Researcher: The target is an ester cyclase from Nocardia: MAPNYQWKTFPARKDGNDMSEQNKATAKRIFDAWNARDFDVFDEVIAADAIDHDPQNPHAEVHGPAALRRQAEMYLAAFPDTRMLVNEQFAEGDFVLTRWTASGTNQGPLMGMPATGKPVVIAGMTVTRHQTDGKIGESWANWDTLGMLQQLGVIPAAQSTSA

The starting design is an 89-residue minibinder: GIKYTFISVEEEDAGDFKLFTYKFKFESLSDLLKFVIAFNKKAQKFNKENRKIFATLTVLFDLRRAGGLFNLTIPVLLRKRTKADDEAD

Computed backbone of the complex, before any changes:
């Protein structure tokens, strides 16, 4: 190869960082869809055979955008005023980590528990693996389910140990 | 493997539950990502194997960046074992 100058004129060799920003934007669209109540977006950004690894349901295996829509509808029935905030995102390779905050008021039943009328604010983190076409093929989500139950008054906040 | 630093674990009694609060530190996003993926797989397996005891493995990732490091706090809430749970083993 001639001097480094010619390598500098071949930027197409290093377009991986374009995918990182595109993957962040794609992952963010999930949360924007929540706020817009527009879940048809899930069909655009989630692969038909995508898998969600939900540690809270050992028998659950979320398959594609329909399963995510069903989950979103369940939580919106319990918290009709849900708002999602993307706090920050990090990307590495095909993965995006999105740190988010959700807020809402418990105005409907949740998993057999009657509505409490109480507000909640919880933090969460979602890792997504993006396919070469940009769609999400796998996801791993963890959120403050303990804090949610405590704020709802279902579990005591009794340990109120200060940090 | 996954490189991380175990910082602490604090155990609290909460009536019928035990709360374990784990803290970890990561110097790279790559190791953090690998850890989250592995942790979710282990948590899912644990919840599948312990469904009879209503044990709840509650995971909160409180990701904070301090000095270029990622700090992770994981509260794990477990229902205390009962006589029925012991008989299942």
């Amino acid at each position: 190869m001639a001097p480094n100058y010619q390598w500098k004129t071949f930027p197409a060799r290093k377009d991986g960082n374009d995918m990182s920003e595109q993957n962040k934007a794609t992952a963010k669209r999930i949360f924007d869809a929540w706020n817009a109540r527009d879940f048809d977006v899930f069909d655009e950004v989630i692969a038909a055979d995508a898998i969600d690894h939900d540690p809270q349901n050992p028998h659950a295996e979320v398959h594609g955008p329909a399963a995510l829509r069903r989950q979103a509808e369940m939580y919106l029935a319990a918290f009709p005023d849900t708002r999602m905030l993307v706090n920050e995102q990090f990307a590495e390779g095909d993965f995006v980590l999105t740190r988010w905050t959700a807020s809402g008021t418990n105005q409907g039943p949740l998993m057999g528990m009657p509505a409490t009328g109480k507000p909640v604010v919880i933090a969460g983190m979602t890792v997504t693996r993006h396919q070469t076409d940009g769609k999400i093929g796998e996801s791993w989500a963890n959120w403050d389910t303990l804090g949610m139950l405590q704020q709802l008054g279902v579990i005591p906040a009794a340990q109120s140990t200060s940090a | 493997g996954i490189k991380y630093t175990f910082i602490s674990v604090e155990e609290e009694d909460a009536g019928d539950f035990k709360l374990f609060t784990y803290k970890f530190k990561f110097e790279s996003l790559s190791d953090l990502l690998k850890f989250v993926i592995a942790f979710n797989k282990k948590a899912q397996k644990f919840n599948k194997e312990n469904r009879k005891i209503f044990a709840t493995l509650t995971v909160l990732f409180d990701l904070r960046r301090a000095g270029g490091l990622f700090n992770l706090t994981i509260p794990v809430l477990l229902r205390k074992r009962t006589k029925a749970d012991d008989e299942a083993d």

How does it sit?

Modeller: The structures and binding changes here are all predictions, not measurements. Along the binder's first helix, L29, L32, L33, V36 and I37 cover a hydrophobic patch formed by target F90, F95, L97, M125, V127 and W140. Binder N40 hydrogen-bonds to target N142. The binder's third strand lies alongside, with L60 against target D144, and F61 and L63 against target M125.

Researcher: Is I37A/N40F likely to hurt the interaction?

Modeller: Yes, it likely hurts it badly. In the starting design, our first reference, I37 rests on target F95 and W140, while N40 meets target P55, W140 and N142. No reliable pose emerges for the variant. Alanine offers less hydrophobic surface and phenylalanine cannot supply asparagine's hydrogen bond, so either could contribute.

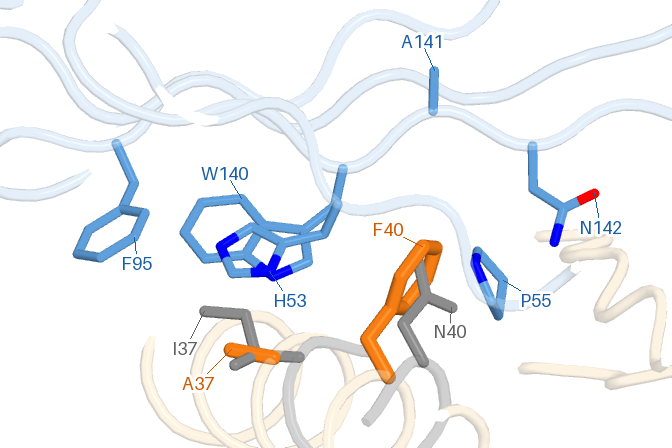
I37A/N40F near target P55, F95, W140 and N142, with old side chains gray, new ones orange and target residues blue. Here and below, any dashes link polar atoms that lie close in one sampled model; only those that persist from model to model count as bonds in the text.

Researcher: How would S30K/V36H/N40W change engagement?

Modeller: Predicted engagement weakens greatly. In the reference helix, S30 has a backbone hydrogen bond with target E92, V36 touches target M125, and N40 bonds to target N142. The variant cannot be placed with confidence; perhaps the larger side chains crowd this face.

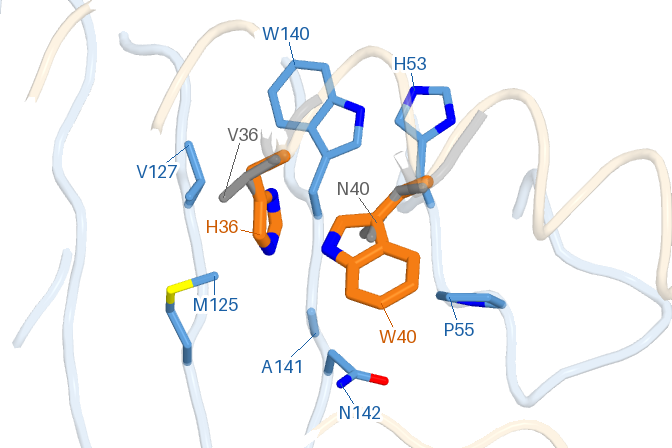
V36H/N40W near target M125, W140 and N142.

Researcher: True or false: V59T/R65H would cost some binding.

Modeller: False; it gains predicted binding and becomes the reference. On the third strand, H65 settles against target F90, which arginine only grazes. T59 touches target N142 more lightly than valine does, and binder T58 leaves target T145. Ring-to-ring packing may help, though neither substitution is tested alone.

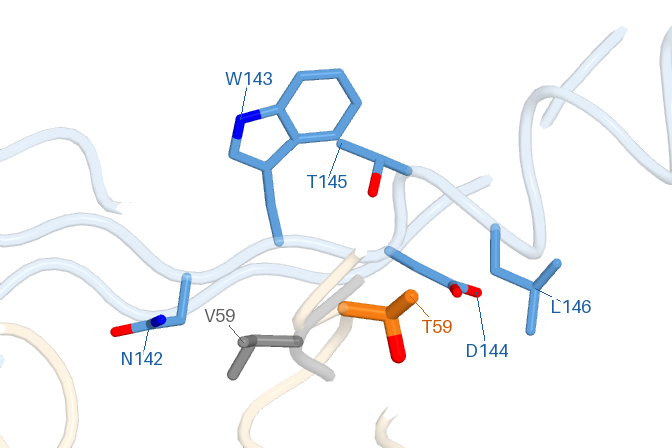
V59T beside target N142, W143 and T145.

Researcher: If the reference acquires F17Y/L60F, which way would binding move?

Modeller: Upward, most likely, and both substitutions carry forward. F60 keeps leucine's contacts with target A123 and D144 and adds target W143, suggesting that the broader ring covers this surface better. On the second strand, Y17 brushes target A158, whereas F17 has no lasting contact.

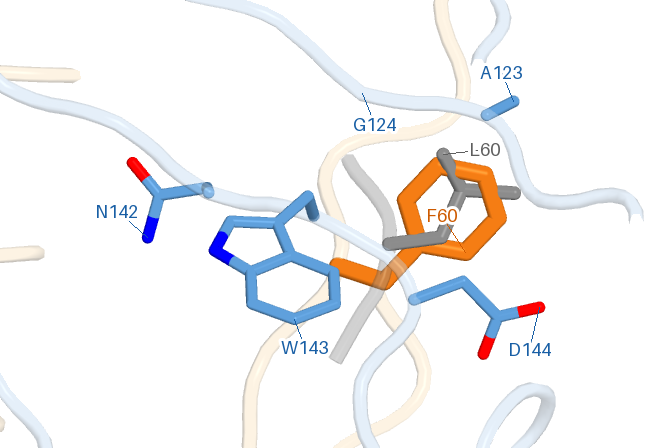
L60F beside target A123, W143 and D144.

Researcher: Evaluate K41E/T58S against the reference.

Modeller: It probably underperforms by a wide margin. Helix residue K41 has no stable partner, while E41 touches target H53 and hydrogen-bonds to target W140, but approaches the like-charged target E138. Binder position 58 trades packing on target Q56 for a hydrogen bond to target T145. These mostly added contacts do not clearly explain the loss.

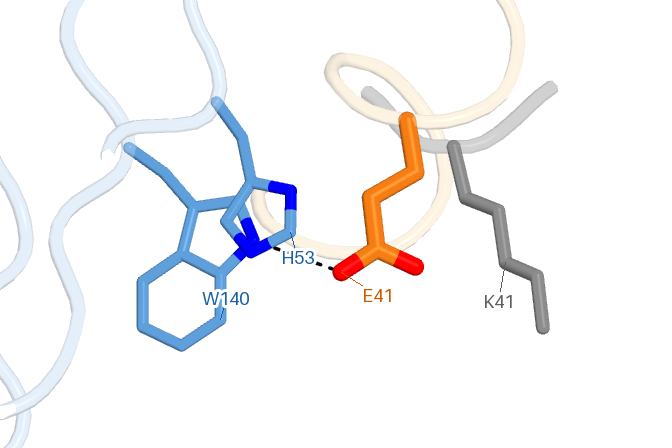
K41E near target H53 and W140.

Researcher: Is N40E/N47W/T58Y likely to harm binding?

Modeller: Yes, it likely does. E40 stays against target P55 and W140 but loses the hydrogen bond to target N142. W47 gives up asparagine's bond to the target P55 backbone and merely skims target P58. Y58 adds contact with target T145, apparently too little to offset the lost polar bonds.

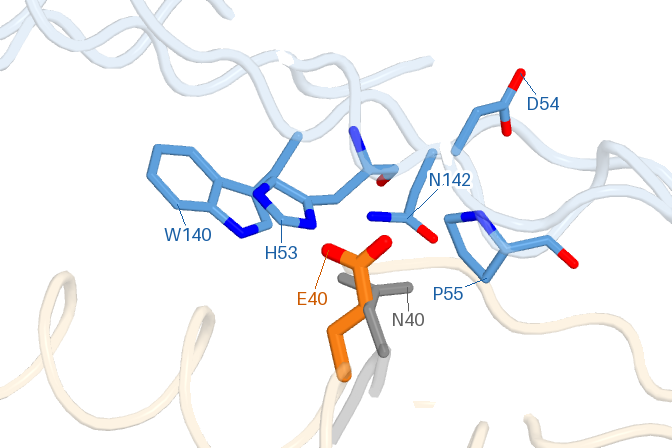
N40E near target P55, W140 and N142.

Researcher: What would K41E/T56S/I74T do to engagement?

Modeller: It is predicted to weaken sharply. None of these positions holds the target in the reference, and afterward only S56 grazes target Q56. Binder Y17 gains contact with target L146, while binder T59 loses the hydrogen bond it makes to target N142 in the current reference. So large a drop has no obvious explanation.

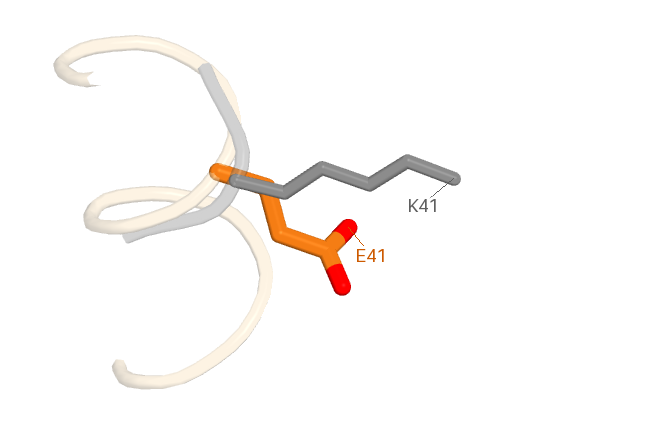
K41E, with no target residue close enough to draw.

Researcher: True or false: N40R/T59I/L63I would sacrifice binding.

Modeller: True, much of the predicted binding is lost. R40 bonds to the backbone of target H53 instead of to target N142, and I59 also loses its bond to N142. I63 retains target L97 and M125, but binder L32, V36 and I37 all lose packing. The long arginine may unseat the helix.

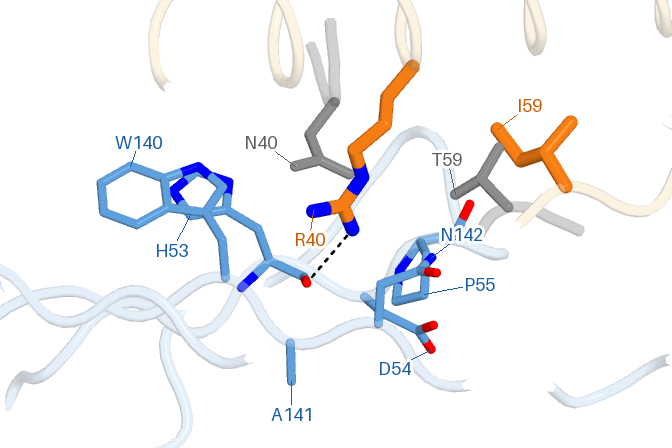
N40R/T59I near target H53, P55 and N142.

Researcher: Suppose the reference takes on L32M/F61Y. Where does binding go?

Modeller: Steeply downward, most likely. M32 scarcely reaches target L97, against which leucine sits. Y61 keeps phenylalanine's contacts with target M125 and N142, while binder L29 loses target A91 and binder T58 loses target Q56. Looser helix packing or a poorly accommodated hydroxyl could be responsible.

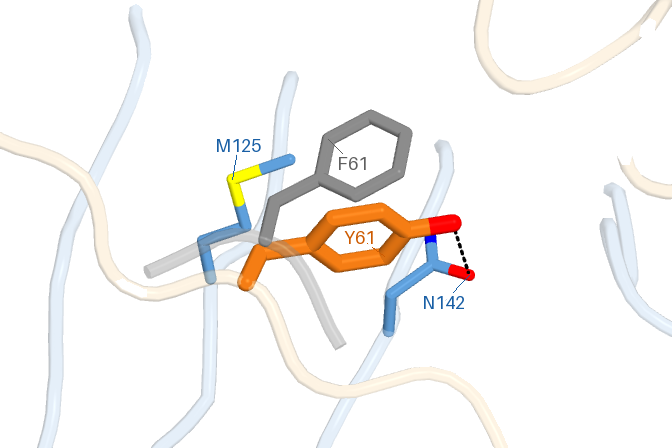
F61Y beside target M125 and N142.

Researcher: How does T59S/L63W compare with the reference?

Modeller: It probably falls far short. S59 loses the hydrogen bond to target N142, and W63 abandons leucine's place on target L97 and M125. The binder shifts, and its F60 loses target W143 and D144. Tryptophan may be too bulky for that spot.

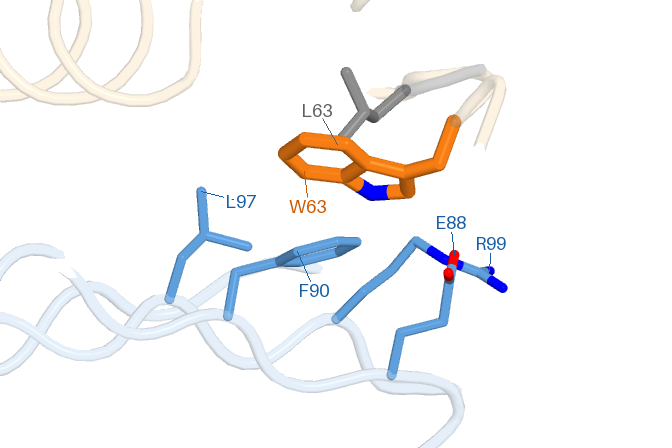
L63W near target F90, L97 and R99, with the old binder laid onto the new pose.

Researcher: Would R51K/F60I/D62N hurt the interaction?

Modeller: Yes, probably severely. Binder positions 51 and 62 have no persistent contact before or after. I60 keeps target D144 but loses the ring's contacts with target A123 and W143, and the pose moves. A shorter, branched side chain seems unable to span this surface.

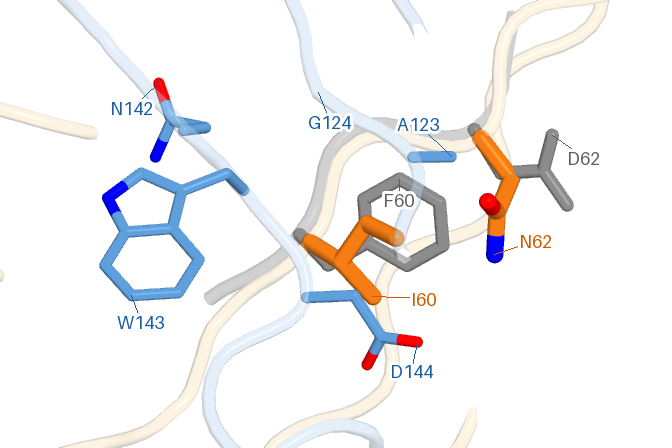
F60I/D62N with target A123, W143 and D144.

Researcher: How would E12P/F60Y alter engagement?

Modeller: Modelled engagement weakens. On the first strand, P12 rests on target Q159, whereas glutamate only brushes target A158. Y60 keeps phenylalanine's contacts with target A123, W143 and D144. The contacts leave the decline unexplained, although partly burying a hydroxyl can be costly.

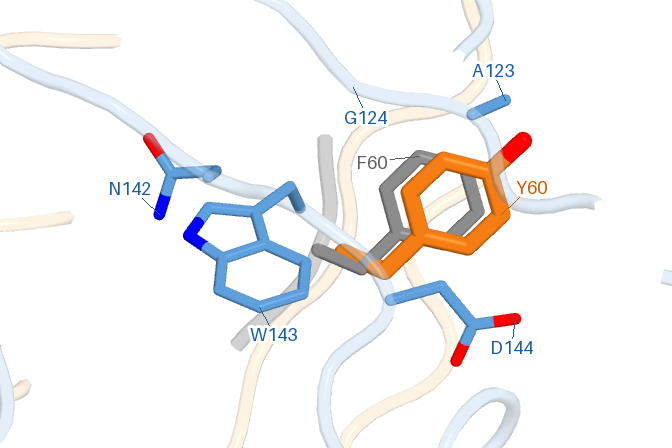
F60Y beside target A123, W143 and D144.

Researcher: True or false: Y17F/L63A would reduce binding.

Modeller: True, and the expected loss is large. F17 gives up only a faint contact with target A158. A63 loses target L97 and hardly reaches target M125, while binder N40 comes off target W140. Alanine plausibly leaves a gap where leucine fills the hydrophobic patch.

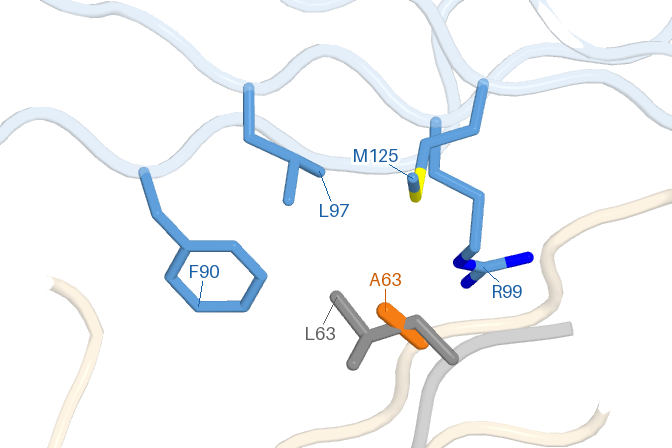
L63A near target L97, R99 and M125.

Researcher: If the reference acquires T56S/T58S/T59V, which direction does binding take?

Modeller: Upward, most likely, making this the new reference. Position 56 stays clear of the target, and S58 lies against target T145 instead of Q56. Restored V59 hydrogen-bonds to target N142 through the backbone, so threonine's hydroxyl appears dispensable. Binder N47 also gains a bond to the target Q56 backbone. The strand may seat better, but no single substitution can take the credit.

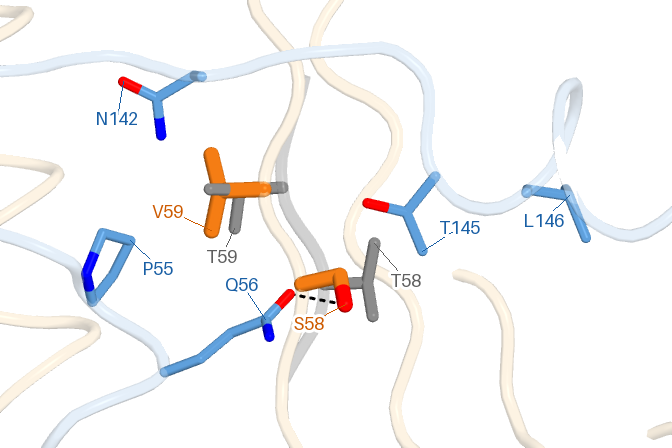
T58S/T59V near target Q56, N142 and T145.

Researcher: Assess K34V/L57Q against that reference.

Modeller: It probably about matches the reference, which stays. V34 loses lysine's packing on target W7, while Q57 replaces leucine's glancing contacts with a hydrogen bond to the target P55 backbone. The helix's loss and the strand's gain may cancel.

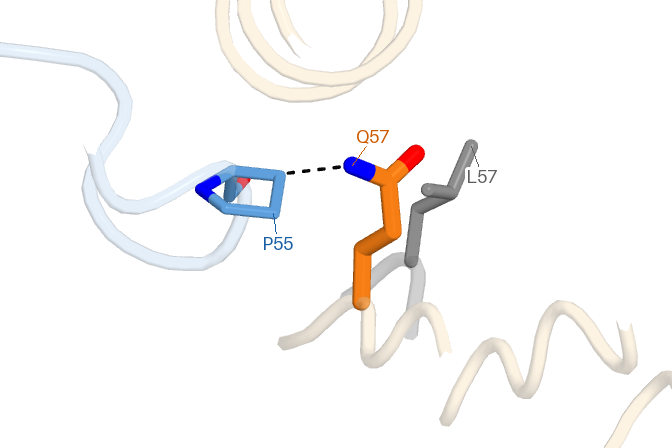
L57Q beside target P55.

Researcher: Is S30G/A38D/F61K likely to impair the interaction?

Modeller: Yes, it likely is. G30 gains a backbone hydrogen bond with target E92, and position 38 remains out of contact. K61 leaves phenylalanine's site on target M125 and N142 to form a salt bridge with target D144. The binder repositions, and its L19 loses target L146. The charge pair seems a poor exchange for aromatic packing.

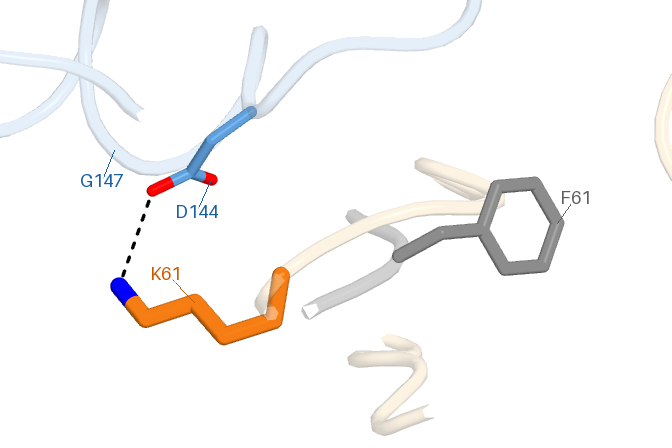
F61K near target D144 and G147, with the old binder laid onto the new pose.

Researcher: How would L33Y/N40R affect engagement?

Modeller: Computed engagement weakens drastically. In the reference, L33 nestles among target F95, L97 and V127, and N40 bonds to target N142. The variant has no dependable pose, so crowding by the larger side chains is only an inference.

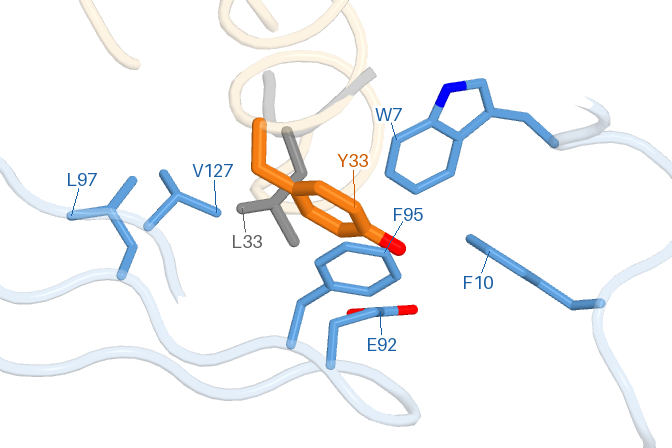
L33Y near target F95, L97 and V127, with the variant laid onto the earlier design's pose.

Researcher: Which design comes out best overall?

Modeller: The one carrying F17Y/T56S/T58S/L60F/R65H, with position 59 back at valine. Its interface is confidently modelled, and it is predicted to bind far better than the start: GIKYTFISVEEEDAGDYKLFTYKFKFESLSDLLKFVIAFNKKAQKFNKENRKIFASLSVFFDLRHAGGLFNLTIPVLLRKRTKADDEAD

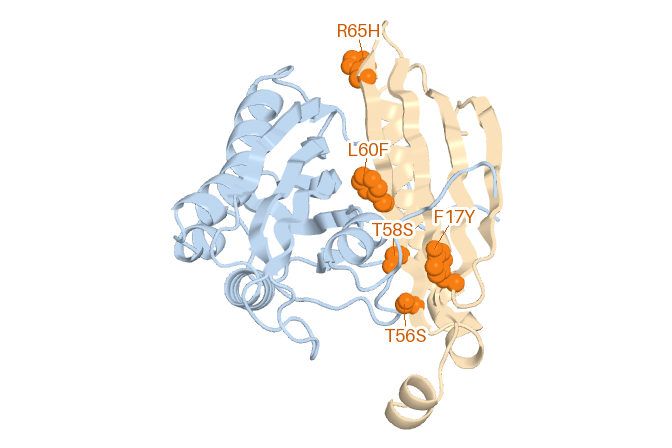
The final complex, with the target pale blue, the binder pale orange and side chains differing from the start as orange spheres.

Researcher: What does this target want from a binder?

Modeller: The predictions favor a helix with aliphatic side chains at 29, 32, 33, 36 and 37 over the target's hydrophobic patch. They also favor compact amides: binder N40 for target N142, and binder N47 for the target backbone at P55 and Q56. Every variant replacing N40 fares worse, though always alongside other substitutions.

On the binder's third strand, they favor a small residue at 58, a backbone hydrogen bond at 59, phenylalanines at 60 and 61, leucine at 63 against target L97 and M125, and histidine at 65 against target F90. With the same caution about combined substitutions, they argue against bulkier residues on the helix's contact face, glutamate at 41, hydroxyls on the rings at 60 and 61, charge at 61, and much larger or smaller side chains at 63.